# Design review of a nanobody against Brachyspira flavodoxin

Target, Brachyspira flavodoxin: MKNLIFILLSIIILSSCSNENNPDKIIKTDYIVSNIENSEIENNKTENINYTQSGSKILIAYFTWSDNTVVENPASIDVDAETSASVLSPGNAELIATWIQEETGGDLFSIKTQNKYSSDYDECLNQARKERDNNERPALTDKVNNIDDYDVIFLGFPNWWYTCPMAVFTFVESYDLSGKTIIPFCTHGTGGLSRTIRDLKKLLPDNCKVLDPIGVYRPEVKNSKSKVLDWVRKLDY

Starting nanobody: QLQLVESGGGLVQAGGSMRLSCAASRNVFFFVMGWHRQAPGKQRELVAKILLSRTDYADSVKGRFTISRDNTKNTVYLQMNSLKVEDTAVYYCAALRVADGEIYWGQGTQVTVSS

The site combined a hydrophobic patch with polar surroundings. Binder Phe30 lay against target Ile58, Thr104, Phe154, Val232 and Tyr237. Binder arginines paired with target Glu103 and Asp151, while binder Val32, His36 and Leu96 gathered around target Tyr51.

All structures and binding changes described here were computed, and none was measured. Numbering is sequential along each chain rather than by an antibody scheme, and residues belong to the binder unless labelled as the target's. Each trial mutated the working design, meaning the best one so far.

Trial 1. Arg97Val, Glu102His and Ile103Val altered CDR3. Arg97 had formed a salt bridge with target Glu103 and a hydrogen bond to the backbone of target Glu102, while the others had no steady contact. The variant was expected to be a much weaker binder and could not be placed confidently. Losing the arginine's interactions was a plausible cause.

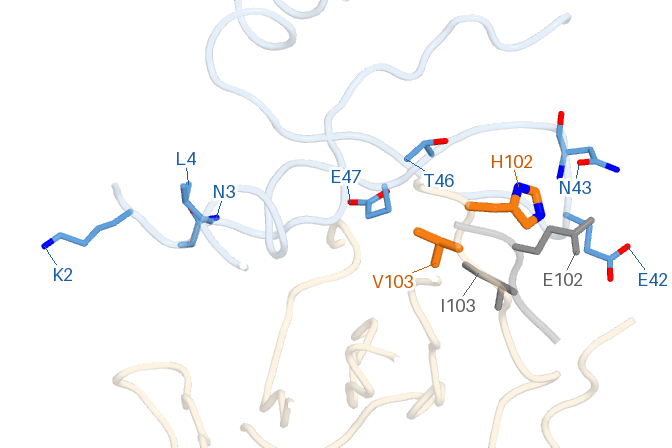
Glu102His and Ile103Val are shown near target Asn43 and Glu47, with old side chains gray, new ones orange and target residues blue. Here and below, any dashes link polar atoms that lie close in one sampled model; some don't hold up in repeat predictions, and the text doesn't count them.

Trial 2. Arg97Lys changed the same partner of target Glu103, again alongside Ile103Val. A weaker binder was expected, with no reliable binding geometry. Lysine kept the charge but may have lacked arginine's reach and hydrogen bonding, although Ile103Val could have contributed both times.

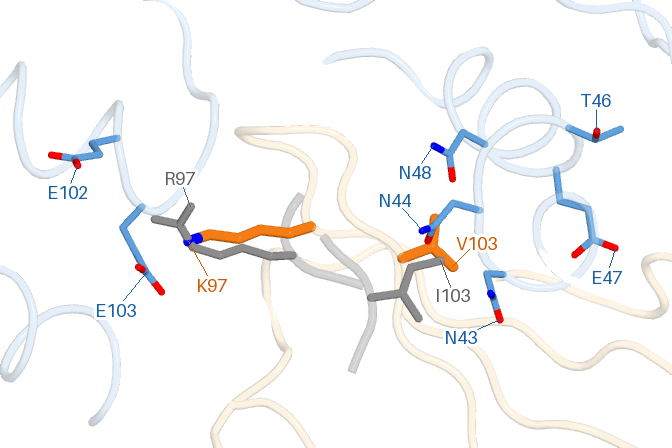
Arg97Lys and Ile103Val are shown with target Glu47, Glu102 and Glu103.

Trial 3. Val32Leu changed a CDR1 contact with target Tyr51, and Leu51Gln replaced a CDR2 residue that grazed target Gly55 and Ser56. The result was expected to be a much stronger binder and became the working design. In a shifted pose, Gln51 hydrogen-bonded to the backbone of target Gly55 and, with Leu52, packed against target Lys57. Leu32 only brushed target Ser54, to which Lys49 lost its hydrogen bond. An amide probably suited this polar loop better than leucine, though neither mutation was tested alone.

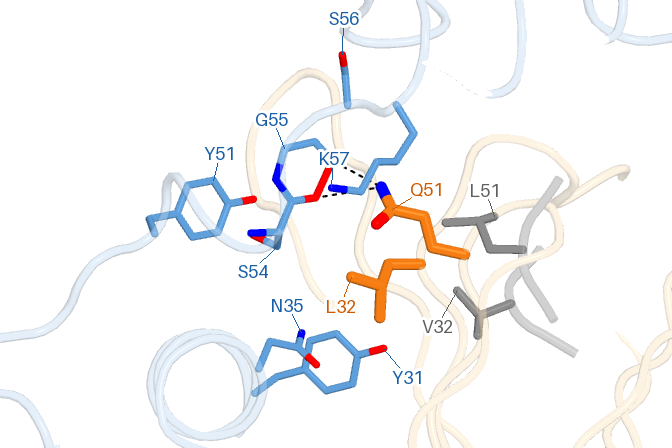
Leu51Gln and Val32Leu are shown with target Tyr51, Ser54, Gly55 and Lys57.

Trial 4. Leu32Val reverted the residue beside target Ser54, and Leu52Phe enlarged a CDR2 contact with target Lys57 and Val152. Expected binding was about the same, so the working design stayed. Val32 rested on target Ser54, and Phe52 additionally reached target Ile58 and Asp151. These extra contacts brought no evident benefit.

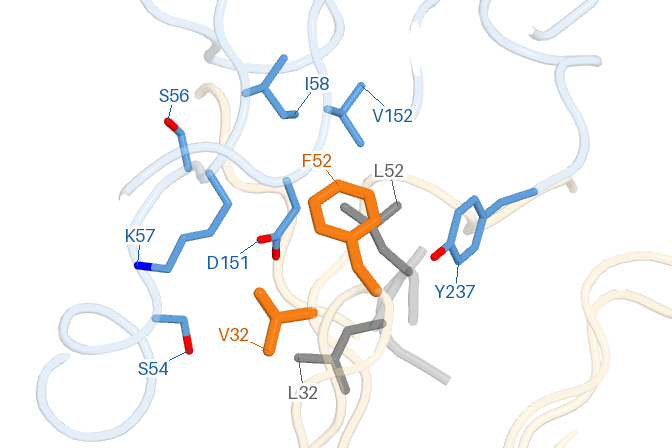
Leu52Phe and Leu32Val are shown with target Ser54, Lys57, Ile58, Asp151 and Val152.

Trial 5. Phe30Ile replaced the CDR1 ring lying on target Ile58, Thr104, Phe154 and Val232, while Asp100Ala changed a CDR3 residue without a steady partner. This pair was expected to give a much weaker binder. No dependable pose emerged, perhaps because the smaller, branched isoleucine could not cover the hydrophobic patch.

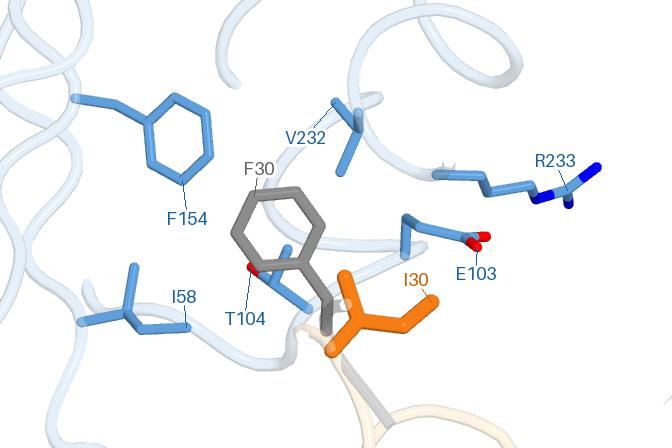
Phe30Ile is shown with target Ile58, Thr104, Phe154 and Val232.

Trial 6. In CDR3, Leu96Glu changed a contact with target Tyr51, and Ile103Thr changed a residue with no lasting contact. A much weaker binder was expected, and its placement was uncertain. Burying a carboxylate against the tyrosine ring was probably costly.

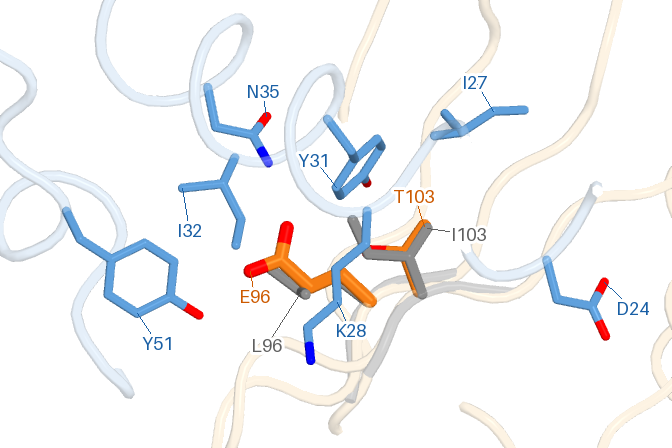
Ile103Thr and Leu96Glu are laid onto the earlier design's pose near target Tyr31 and Tyr51.

Trial 7. Leu32Val, Leu52Phe and Leu96Tyr replaced the leucines beside target Ser54, Lys57 and Val152, and Tyr51, respectively. The combination was expected to be a much weaker binder and had no trustworthy pose. Only Leu96Tyr distinguished it from trial 4, suggesting that the larger ring fitted poorly in this background.

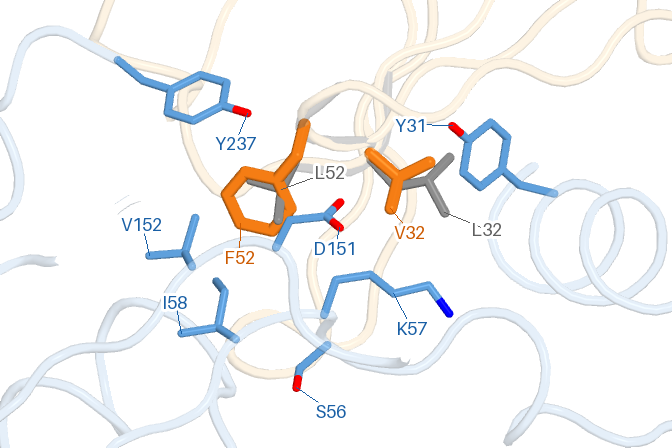
Leu52Phe and Leu32Val are laid onto the earlier design's pose near target Lys57, Ile58 and Val152.

Trial 8. Leu52Phe, at the contact with target Lys57 and Val152, was paired with Ile103Leu, at a position without a steady partner. The expectation was a much weaker binder. Phe52 added target Ile58 and Asp151, and Leu103 met target Tyr31, but the pose moved and Arg97 lost its bond to the backbone of target Glu102. Disturbing CDR3 may have outweighed the added packing.

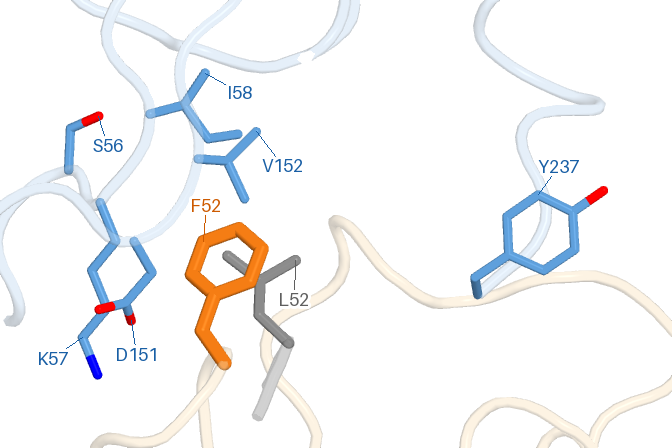
Leu52Phe is shown with target Lys57, Ile58, Asp151 and Val152.

Trial 9. Ser53Arg in CDR2 accompanied Leu96Tyr and Ile103Leu. Ser53 had skimmed target Asp151 and Tyr237, Leu96 had touched target Tyr51, and Ile103 had no regular contact. Expected to be a stronger binder, this variant became the working design. Tyr96 packed against target Tyr51 and Thr52, and Leu103 against target Glu47 and Tyr51, while Arg53 made only glancing contacts. The shifted pose let framework Arg44 form a salt bridge with target Glu47, and brought Leu46 and Lys49 to target Asn50. Tyr96 and Leu103 had each appeared in unfavorable variants, so they may have needed each other along this helix, though Arg53 could also have mattered.

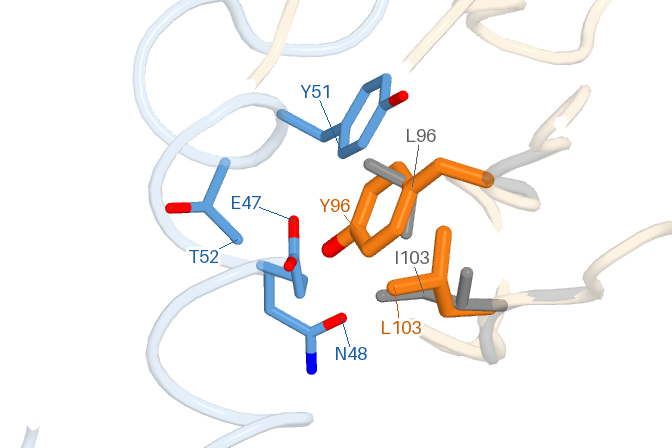
Ile103Leu and Leu96Tyr are shown with target Glu47, Tyr51 and Thr52, with the old binder laid onto the new pose.

Trial 10. Phe30Met replaced the ring on the hydrophobic patch, and Ala99Ser changed a CDR3 residue lightly touching target Gln101 through Gly105. Together they were expected to make a much weaker binder, for which no pose was convincing. Flexible methionine probably could not reproduce the ring's broad, flat packing.

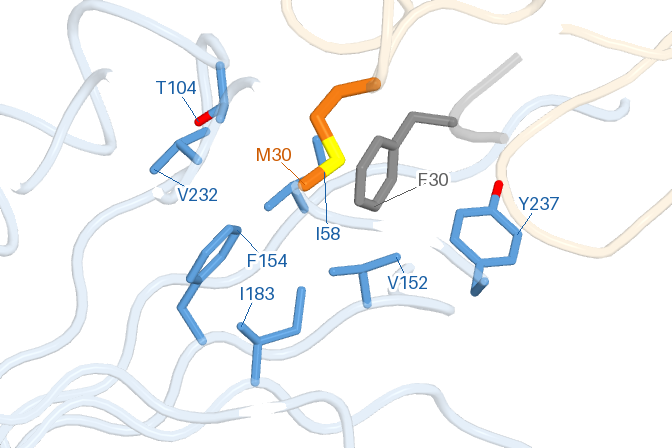
Phe30Met is shown with target Ile58, Phe154, Val232 and Tyr237.

Trial 11. Arg26Tyr changed a CDR1 residue that paired with target Glu103 but lay near the like charge of target Arg233. Tyr96Phe trimmed the side chain on target Tyr51 and Thr52. The variant was expected to be a weaker binder. Phe96 kept both contacts while Tyr26 found no steady partner, making the lost salt bridge the likelier cause.

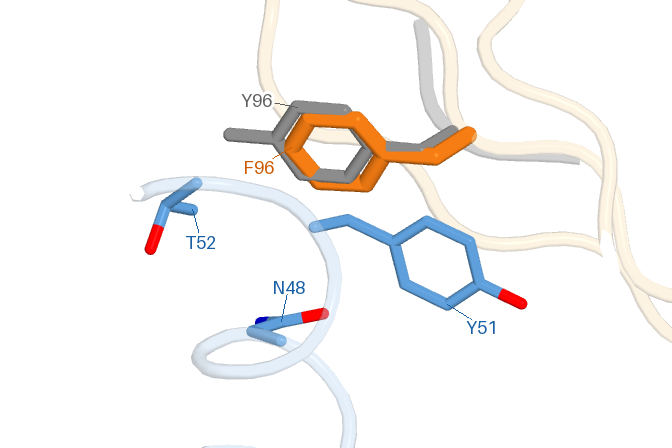
Tyr96Phe is shown with target Asn48, Tyr51 and Thr52.

Trial 12. Arg26Ala replaced that partner of target Glu103, and Lys49Leu replaced a CDR2 residue bonded to the backbone of target Asn50. A much weaker binder was expected, with its position unresolved. Neither new side chain could supply those polar interactions, which probably explained the decline.

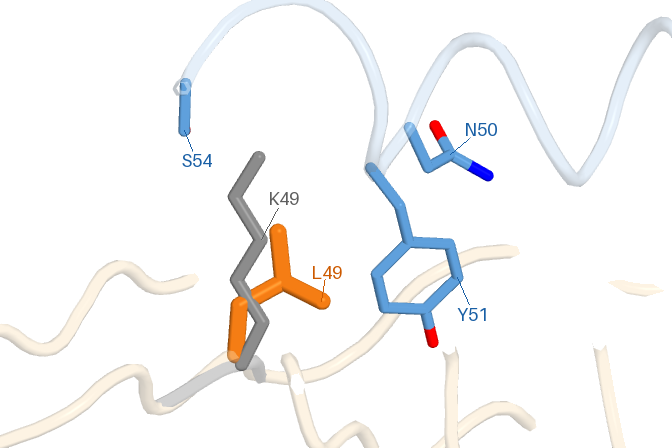
Lys49Leu is laid onto the earlier design's pose near target Asn50, Tyr51 and Ser54.

Trial 13. Phe30Leu, on the hydrophobic patch, came with Arg54Asp in CDR2. Arg54 had paired with target Asp151, bonded to the backbone of target Asp148 and lain against target Lys57. This design was expected to be a much weaker binder and could not be positioned reliably. Both the missing ring and repulsion from the target's aspartates were plausible causes.

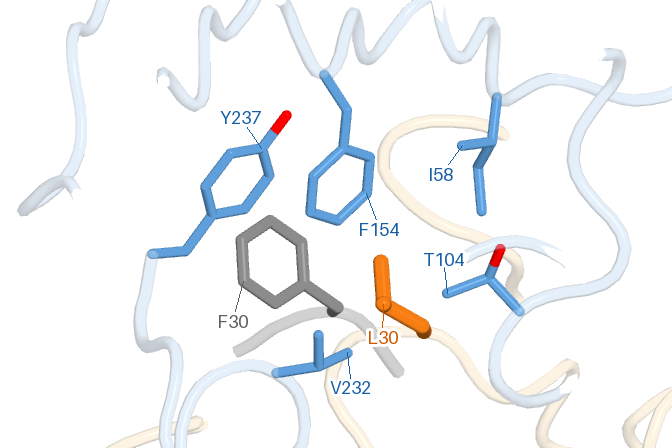
Phe30Leu is shown with target Ile58, Thr104, Phe154 and Val232.

Trial 14. Phe31Gly, at a CDR1 position without steady contact, joined Leu32Val and Leu52Phe. Leu32 had touched target Tyr51, and Leu52 target Lys57, Asp151 and Val152. The three were expected to yield a much weaker binder. Val32 stayed on target Tyr51 and Phe52 met target Ser56, Ile58, Val152 and Tyr237, but Arg26, Asn27 and Phe30 lost their links to target Glu103, Arg233 and Phe154, respectively. Glycine may have loosened CDR1.

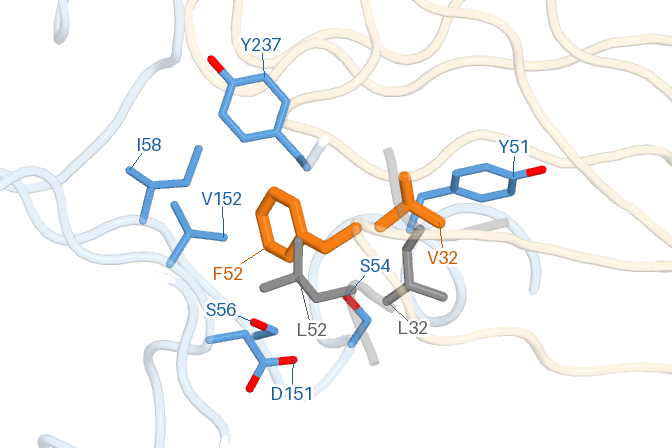
Leu52Phe and Leu32Val are shown with target Tyr51, Ser56, Ile58, Val152 and Tyr237.

Trial 15. Leu32Val and Leu52Phe were applied with Phe31 retained, changing the same contacts with target Tyr51, Lys57, Asp151 and Val152. A stronger binder was expected, and it became the working design. Both positions kept their partners, and Phe52 added target Ile58. As the pose adjusted, Asn27 and Phe29 reached target Leu235 and Phe29 met target Leu211, while Phe30 left target Tyr237. The comparison tied the loss in trial 14 to Phe31Gly. Because the same pair was neutral in trial 4, its benefit apparently depended on the mutations from trial 9.

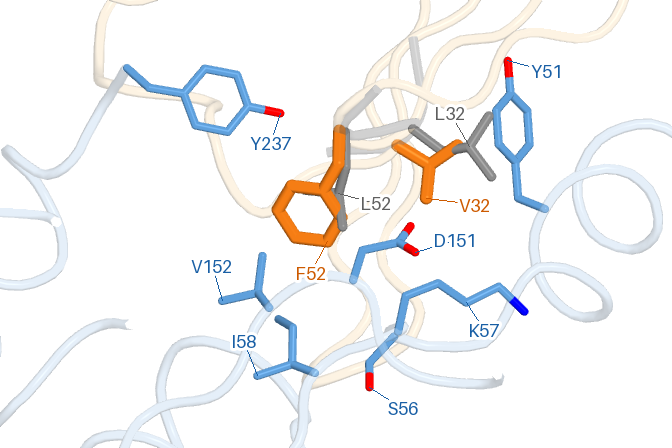
Leu52Phe and Leu32Val are shown with target Tyr51, Lys57, Ile58, Asp151 and Val152.

The best design came from trial 15 and was expected to be a much stronger binder than the start, with a confidently modelled interface. It carried Leu51Gln, Leu52Phe, Ser53Arg, Leu96Tyr and Ile103Leu, with position 32 back to valine.

Final sequence: QLQLVESGGGLVQAGGSMRLSCAASRNVFFFVMGWHRQAPGKQRELVAKIQFRRTDYADSVKGRFTISRDNTKNTVYLQMNSLKVEDTAVYYCAAYRVADGELYWGQGTQVTVSS

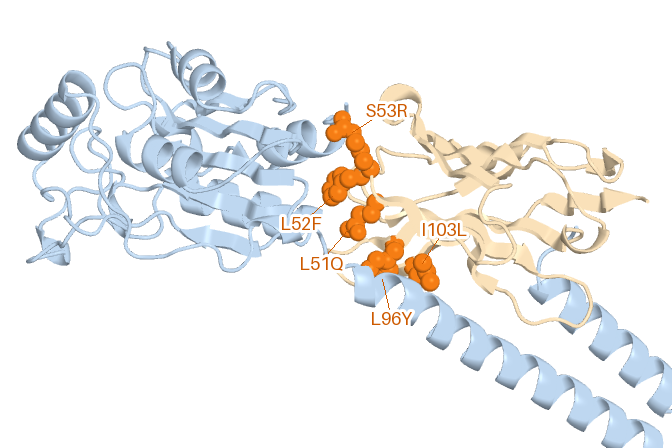
The final complex is shown with the target pale blue, the binder pale orange and side chains differing from the start as orange spheres.

The predictions favored phenylalanine at binder position 30 on the hydrophobic patch, with Phe31 retained, probably to support the loop. They favored arginines at 26 and 97 for target Glu103 and at 54 for target Asp151, and the hydrogen-bond donors Lys49 and Gln51 for the target's backbone. Around target Tyr51 they preferred Tyr96 and Leu103 together, beside Val32 and His36, and Phe52 with Val32 helped only in that background. Although mutations were always tested in groups, the results argued against nonaromatic residues at 30, glycine at 31, acids at 54 or 96, and replacing the salt-bridging arginines.